# Designing a minibinder against 7,8-dihydroneopterin aldolase

A phenylalanine sits in a loop of 7,8-dihydroneopterin aldolase from Alphaproteobacteria, just ahead of a strand that a binder can pair with. This folate-pathway enzyme is our target.

The target sequence is: MTVGKMELVKPANIADARAAIRHVFIRDLELSCLIGVYQHEKEAAQRVRINLDLAVREGEPGGELHDDLANVVCYEQLSNGVRDLVGRGHTNLVETLAEEIANMCLTDGRVRSARIRVEKLDVFEDTASVGVEIERFNPEI

The starting design, an 84-residue minibinder, is: DSDIIRVILTFRIKDEELLEILVAALQGIGELTVYDEDDGAYLRVSLEFDRDEDDLDEKARFIIRFVRDIRERFKEREEEEEEE

Folding the sequences together gives this model.
């Protein structure tokens, strides 16, 4: 027979389970990107469409602190980060770009999860888009 | 332990009958979503893979060719009906 353990695990930065989650998103950010493994894809940029949906943990519920800059995940900083990743040079795989965007988003400890979709829009004439979507979670939450 | 990657394929389908044929033909392949935009209906096909799989491109290309073949057969049928 196993006796249950009563160890209390202290979660970082969380006081109770009622902390609110907000979704911060960027929709349909279109950029030109050198992406793909074929030679013509290394020589000419393609249109990519990027969507982000971040689950962001708000401050403690019931506190007197109003959520100012600390609760605002800055759309401009996110957008610029995505543009920087796309602009650093050629990427072979669309999933690599998606993972890098997710990693960038999760460097902010307030971001609980990041769902990233990257679509190539110019791959085939008869296909509106081809892409990947991933969702990654902050390991501390 | 492996993270999931969802492959997303999106097709613009102008003809309602063709859309119905494609939805039926792709049943069970993955998650299918139909939605409307200003320029028509769209069919999205979503397939889930482990991050470590290395044949995602091959599977995506198979679906794209499958849809292309159905579109071509549908178009040929319509042209034959017009020529009567």
């Amino acid at each position: 027979m196993t006796v249950g353990k009563m160890e209390l695990v202290k979660p970082a930065n969380i006081a109770d389970a009622r902390a609110a989650i907000r979704h911060v998103f960027i929709r349909d950010l279109e950029l030109s990107c050198l992406i793909g493994v074929y030679q013509h894809e290394k020589e000419a940029a393609q249109r990519v469409r990027i969507n982000l949906d971040l689950a962001v943990r708000e401050g403690e519920p019931g506190g007197e602190l109003h959520d100012d800059l600390a609760n605002v995940v800055c759309y401009e900083q996110l957008s610029n980060g995505v543009r920087d990743l796309v602009g650093r040079g050629h990427t072979n795989l669309v999933e690599t770009l998606a993972e890098e965007i997710a990693n960038m988003c999760l460097t902010d400890g307030r971001v609980r999860s990041a769902r990233i979709r990257v679509e190539k829009l110019d791959v085939f004439e008869d296909t509106a888009s081809v892409g990947v979507e991933i969702e990654r979670f902050n390991p501390e939450i | 332990d492996s993270d999931i990657i969802r492959v997303i394929l999106t097709f613009r389908i102008k003809d309602e009958e063709l859309l119905e044929i494609l939805v039926a033909a792709l049943q069970g392949i993955g998650e299918l979503t139909v939605y409307d935009e200003d320029d028509g209906a769209y069919l999205r096909v979503s397939l889930e893979f482990d991050r470590d799989e290395d044949d995602l491109d091959e599977k995506a290309r198979f679906i794209i060719r499958f849809v292309r073949d159905i579109r071509e057969r549908f178009k040929e049928r319509e042209e034959e009906e017009e020529e009567e």

All structures and binding effects described here come from computational prediction, not from laboratory measurement.

In the starting model, the binder's first strand lies alongside the target's strand, with binder R6, I8 and T10 making backbone hydrogen bonds to target E133, G131, S129 and A128. The binder's second helix rests I64 against that phenylalanine, target F124, and pairs R68 with target D126. Each round substitutes binder residues in the parent sequence, meaning the best design so far.

## Round 1: V7→L

Can the V7→L variant out-bind the starting design? Yes, it is predicted to.

In the first strand, V7 grazes target G131 and V132, while the longer leucine grazes only G131. Next door, binder I8 gains contact with target V132, and binder R6 stops resting against target E133. Since leucine itself adds no contact, the benefit may come from how the strand settles. L7 is carried forward.

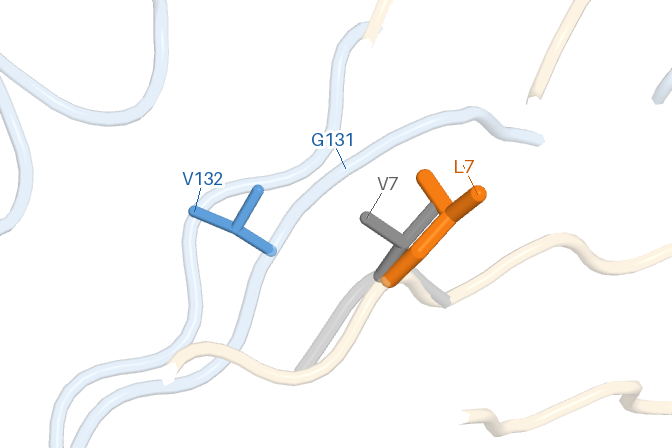
V7→L beside target G131 and V132, with the old side chain gray, the new one orange and target residues blue. In every panel, a dashed line is a polar contact in that particular model; the description keeps to bonds found in a majority of the models.

## Round 2: I8→F

What happens to binding in the I8→F variant? It is predicted to drop sharply.

I8, in the middle of the paired strand, lies against target V132 and E133. Phenylalanine keeps the E133 contact and the backbone bond to target G131, but trades V132 for target R117. The rigid ring may fit this parent sequence less well than a compact, branched side chain. I8 stays.

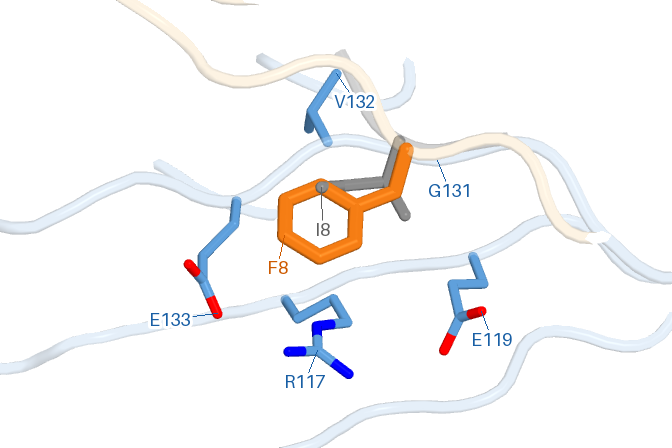
I8→F with target R117, E119, G131, V132 and E133.

## Round 3: I4→V/L9→V/R61→Y

Does I4→V/L9→V/R61→Y confer improved recognition of the target? Yes, predicted recognition improves.

In the first strand, V4 keeps the backbone hydrogen bond to target R136, and V9 only brushes target V130, where leucine sat firmly. In the second helix, R61 skimmed target Y38 and F124, whereas tyrosine settles against F124. Better cover for that hydrophobic ring is a plausible explanation, although no substitution is isolated here. All three join the parent sequence.

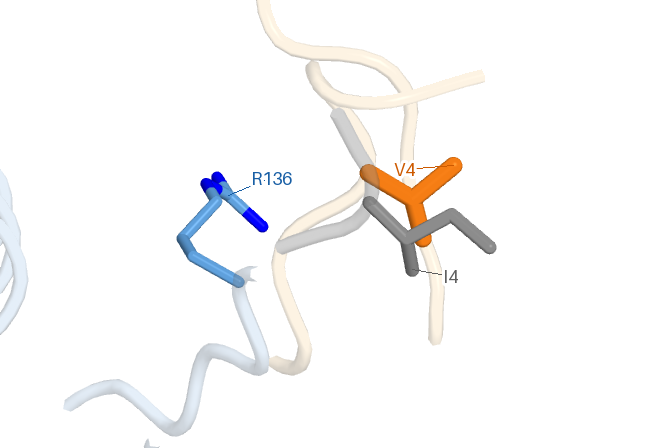
I4→V next to target R136.

## Round 4: F11→W

Would you say F11→W raises binding? It doesn't; predicted binding is flat.

F11, in the first strand, leans on target T127, and tryptophan does the same. The larger ring finds no new partner, which may be why it adds nothing. The parent sequence keeps F11.

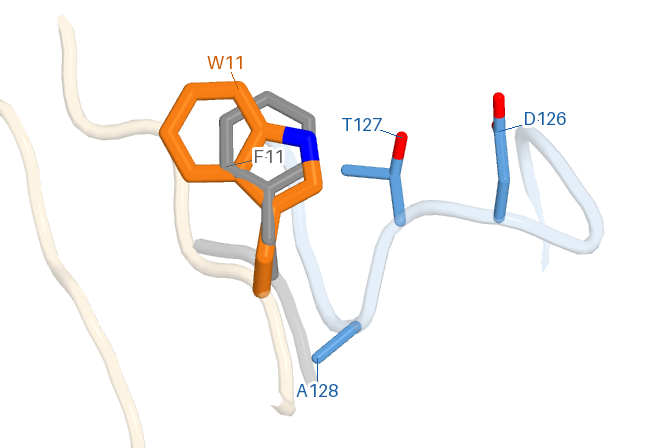
F11→W near target D126, T127 and A128.

## Round 5: S2→H/F11→W/Y61→L

Is S2→H/F11→W/Y61→L harmful or helpful? Neither, according to the prediction.

Histidine loses the backbone hydrogen bond that loop residue S2 makes with target R136. W11 still meets target T127, and leucine takes over from tyrosine against target F124. Preserving these nonpolar contacts may be enough to hold the design level. Nothing is carried forward.

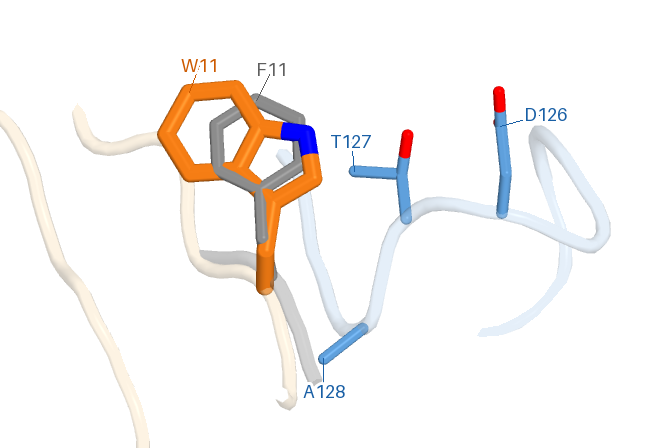
F11→W with target D126, T127 and A128.

## Round 6: I8→F/T10→V/F11→W

A quick question: does I8→F/T10→V/F11→W make the design bind better? No, modelled binding stays about the same.

F8 gives up target E133 but keeps V132 and spreads over R117, E119 and G131. Valine, lacking threonine's hydroxyl, loses the side-chain hydrogen bond to target S129 while retaining the backbone pairing. W11 stays on target T127. F8 is tolerated here despite touching R117, so that contact alone cannot explain round 2. The parent sequence stands.

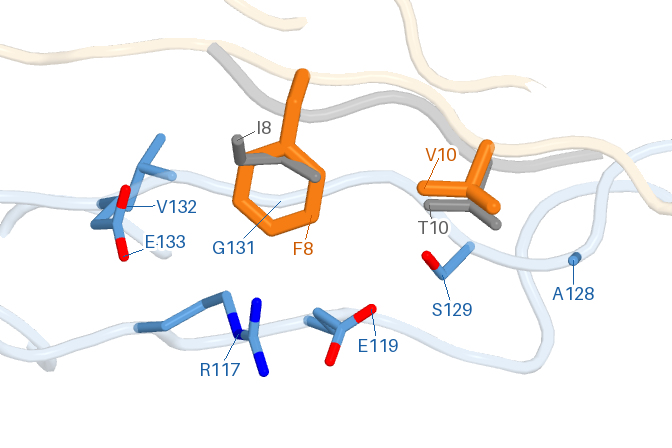
I8→F/T10→V among target residues including R117, E119, S129 and V132.

## Round 7: V4→N/I5→L/V9→I

Can the V4→N/I5→L/V9→I variant out-bind the parent sequence? No, the prediction is a tie.

These first-strand positions all keep their partners. N4 bonds to target R136 through the backbone, L5 covers target V132 and I134, and I9 skims target T127, S129 and V130. A backbone bond needs no particular side chain, and the other swaps are conservative, which probably accounts for the tie. None is kept.

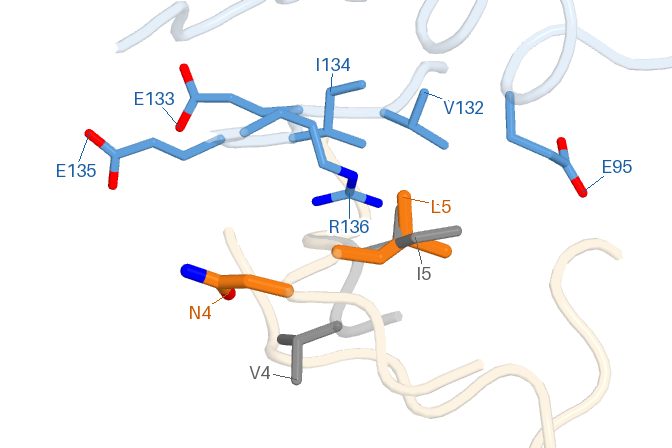
V4→N/I5→L near target E95 and the stretch from V132 to R136.

## Round 8: V9→L/F11→L/Y42→K

What happens to binding in the V9→L/F11→L/Y42→K variant? It is expected to go down.

L9 regains firm contact with target V130, but L11 only grazes target T127 and A128. In the third strand, replacing Y42 removes a ring from target A128 and puts a positive lysine near target R49. Binder I8 also slips off target V132. Lost packing and charge repulsion could both contribute, and the variant is set aside.

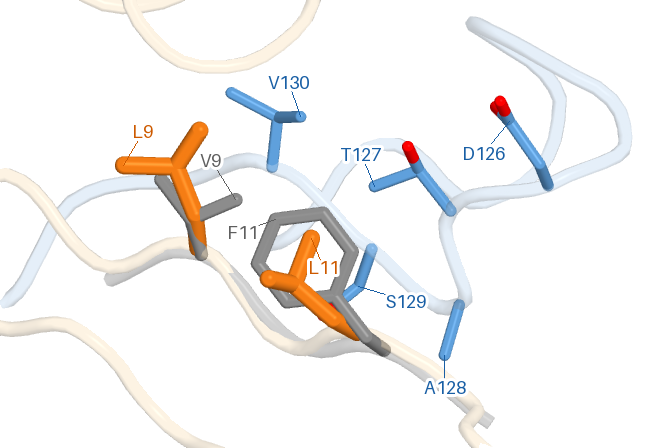
V9→L/F11→L along target residues D126 to V130.

## Round 9: F11→M/Y61→W/R71→L

Does F11→M/Y61→W/R71→L improve recognition of the target? No, predicted recognition becomes far worse.

Flexible methionine only brushes target T127, where F11 sat snugly. In the second helix, W61 still lies against target F124, while L71 loses arginine's faint contact with target D126. Losing the ring at position 11 echoes round 8, but these modest contact changes do not explain so large a drop. The parent sequence is unchanged.

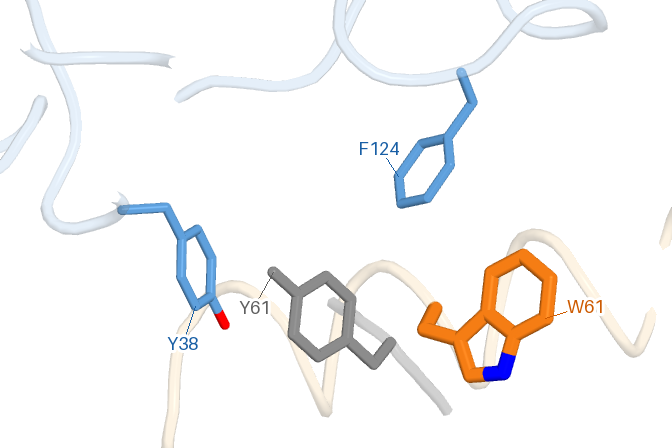
Y61→W beside target Y38 and F124.

## Round 10: L7→V/I8→F/L56→F

Is L7→V/I8→F/L56→F harmful or helpful? Harmful, the model suggests.

V7 lightly touches target G131 and V132 again, and F8 adds packing against target R117, E119 and G131. In the second helix, F56 extends leucine's contact with target V132 to V94, V130 and G131. More contact is evidently no guarantee of a better design. Undoing round 1 may be the cost, or the new rings may crowd the same patch. None is adopted.

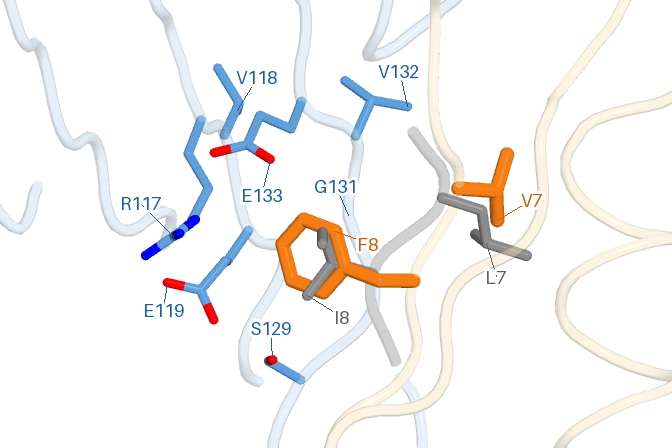
L7→V/I8→F among target residues including R117, E119, G131, V132 and E133.

## Round 11: Y61→L

Does Y61→L alone make the design bind better? No, computed binding stays about the same.

Leucine rests against target F124 as tyrosine does, matching round 5. This helix position apparently does not need an aromatic ring or a hydroxyl, since an aliphatic side chain serves too. Y61 remains.

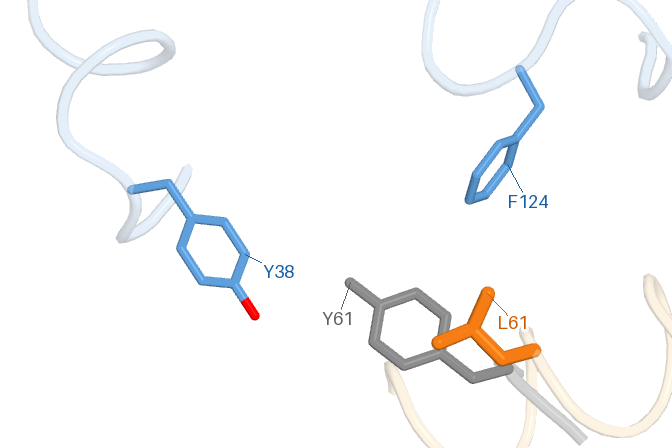
Y61→L beside target Y38 and F124.

## Round 12: L56→F

Can the L56→F variant out-bind the parent sequence? No, it is predicted to tie.

L56 contacts target V132, and the ring also reaches target V94, V130 and G131, to no evident benefit. The decline in round 10 therefore seems to involve the other substitutions or their combination with F56. L56 stays.

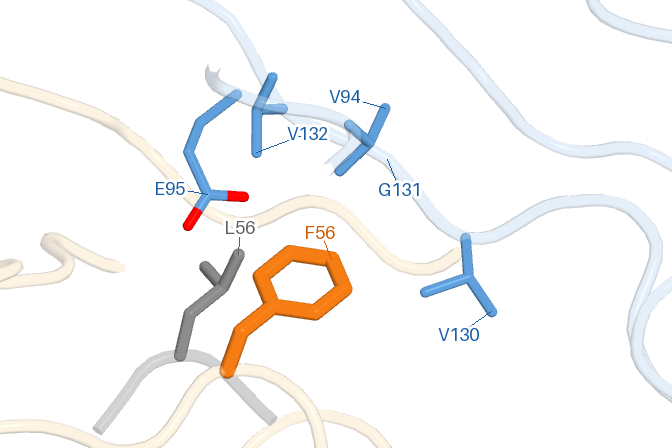
L56→F with target V94, E95, V130, G131 and V132.

## Round 13: S2→T/Y42→K/Y61→A

What happens to binding in the S2→T/Y42→K/Y61→A variant? The prediction is that it falls.

T2 loses the backbone bond to target R136, K42 again leaves target A128 and sits near target R49, and alanine is too short to reach target F124. Losing the bond at position 2 is tolerated in round 5, so positions 42 and 61 are the likelier causes. The parent sequence carries on unchanged.

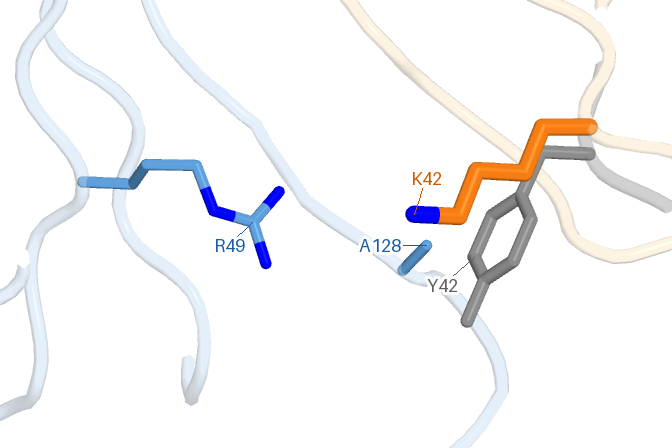
Y42→K with target R49 and A128.

## Round 14: Y42→H/R44→S/R71→Q

Does Y42→H/R44→S/R71→Q confer better recognition? No, modelled recognition worsens.

In the third strand, S44 removes a positive charge near target R117, which ought to ease repulsion, but H42 only skims target A128. Q71 grazes target D126 as arginine did. Elsewhere, binder I8 and Y61 lose their packing against target V132 and F124, respectively. These losses may outweigh any electrostatic relief, and the substitutions are dropped.

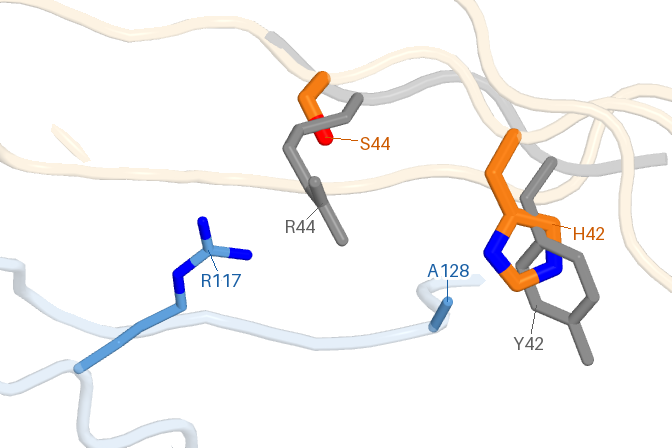
Y42→H/R44→S near target R117 and A128.

## Round 15: I8→F

Would you say I8→F raises binding in the current parent sequence? It doesn't; predicted binding is level.

The ring loses isoleucine's contact with target E133 but lies against target G131 and V132, with the backbone bond intact. The same substitution is very costly in round 2, before I4→V/L9→V/R61→Y, so its effect appears to depend on the surrounding sequence. Keeping the V132 contact may help, though it does not rescue round 10. I8 is retained.

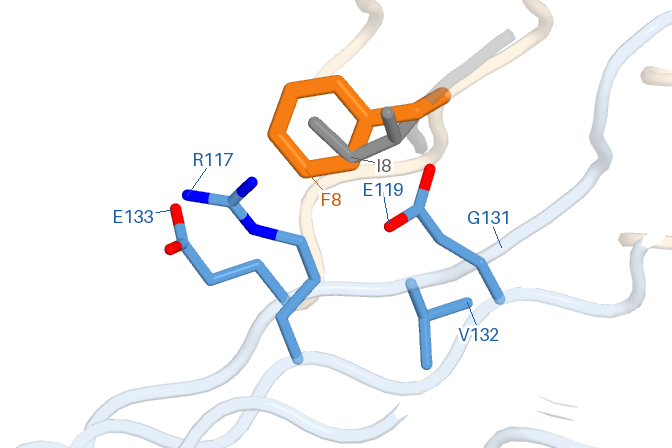
I8→F beside target R117, E119, G131, V132 and E133.

## Round 16: E37→R

Is E37→R harmful or helpful? Neither, as computed.

Binder E37 sits in a loop with no lasting target contact. Arginine forms a salt bridge with target D28 but also approaches the positive target R49, so attraction and repulsion may cancel. The substitution is not kept.

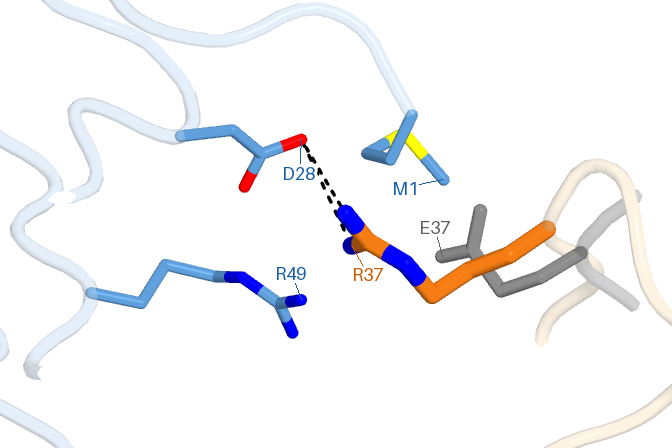
E37→R with target M1, D28 and R49.

## The resulting design

The best design overall comes from round 3 and carries I4→V/V7→L/L9→V/R61→Y. It is predicted to bind far better than the start, with a confidently modelled interface.

Its sequence is: DSDVIRLIVTFRIKDEELLEILVAALQGIGELTVYDEDDGAYLRVSLEFDRDEDDLDEKAYFIIRFVRDIRERFKEREEEEEEE

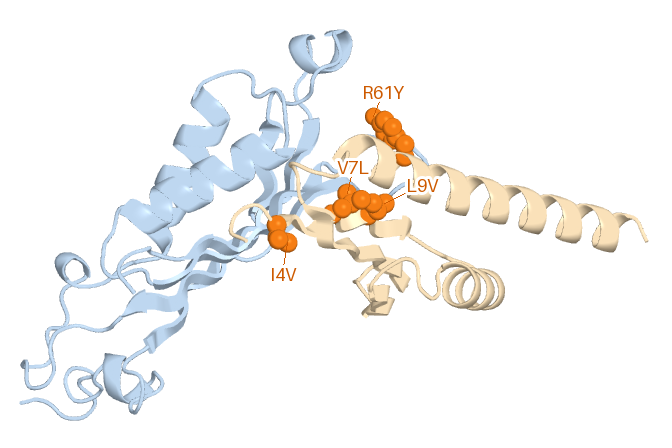
The final complex, with the target pale blue, the binder pale orange and side chains that differ from the start as orange spheres.

## What this target wants from a binder

The predictions favor a binder strand paired with the target's strand from A128 to E133, through the backbones of binder positions 6, 8 and 10. Aliphatic side chains at binder positions 5 and 8 cover target V132 and its neighbors, and isoleucine is the safer choice at 8, where phenylalanine is neutral at best. Leucine is preferred to valine at 7, despite making little direct contact.

Around that strand, the favored designs place an aromatic ring at binder position 11 against target T127, tyrosine at 42 against target A128, and tyrosine or leucine at 61 against target F124. Binder I64 also covers F124 and binder R68 pairs with target D126, although neither is varied here.

The predictions argue against leucine or methionine at binder position 11, lysine or histidine at 42, and alanine at 61, with the caution that each appears only alongside other substitutions. Extra bulk at 11 or 56 brings no predicted gain, so keeping the strand paired and its flanking nonpolar contacts intact looks more useful than enlarging side chains.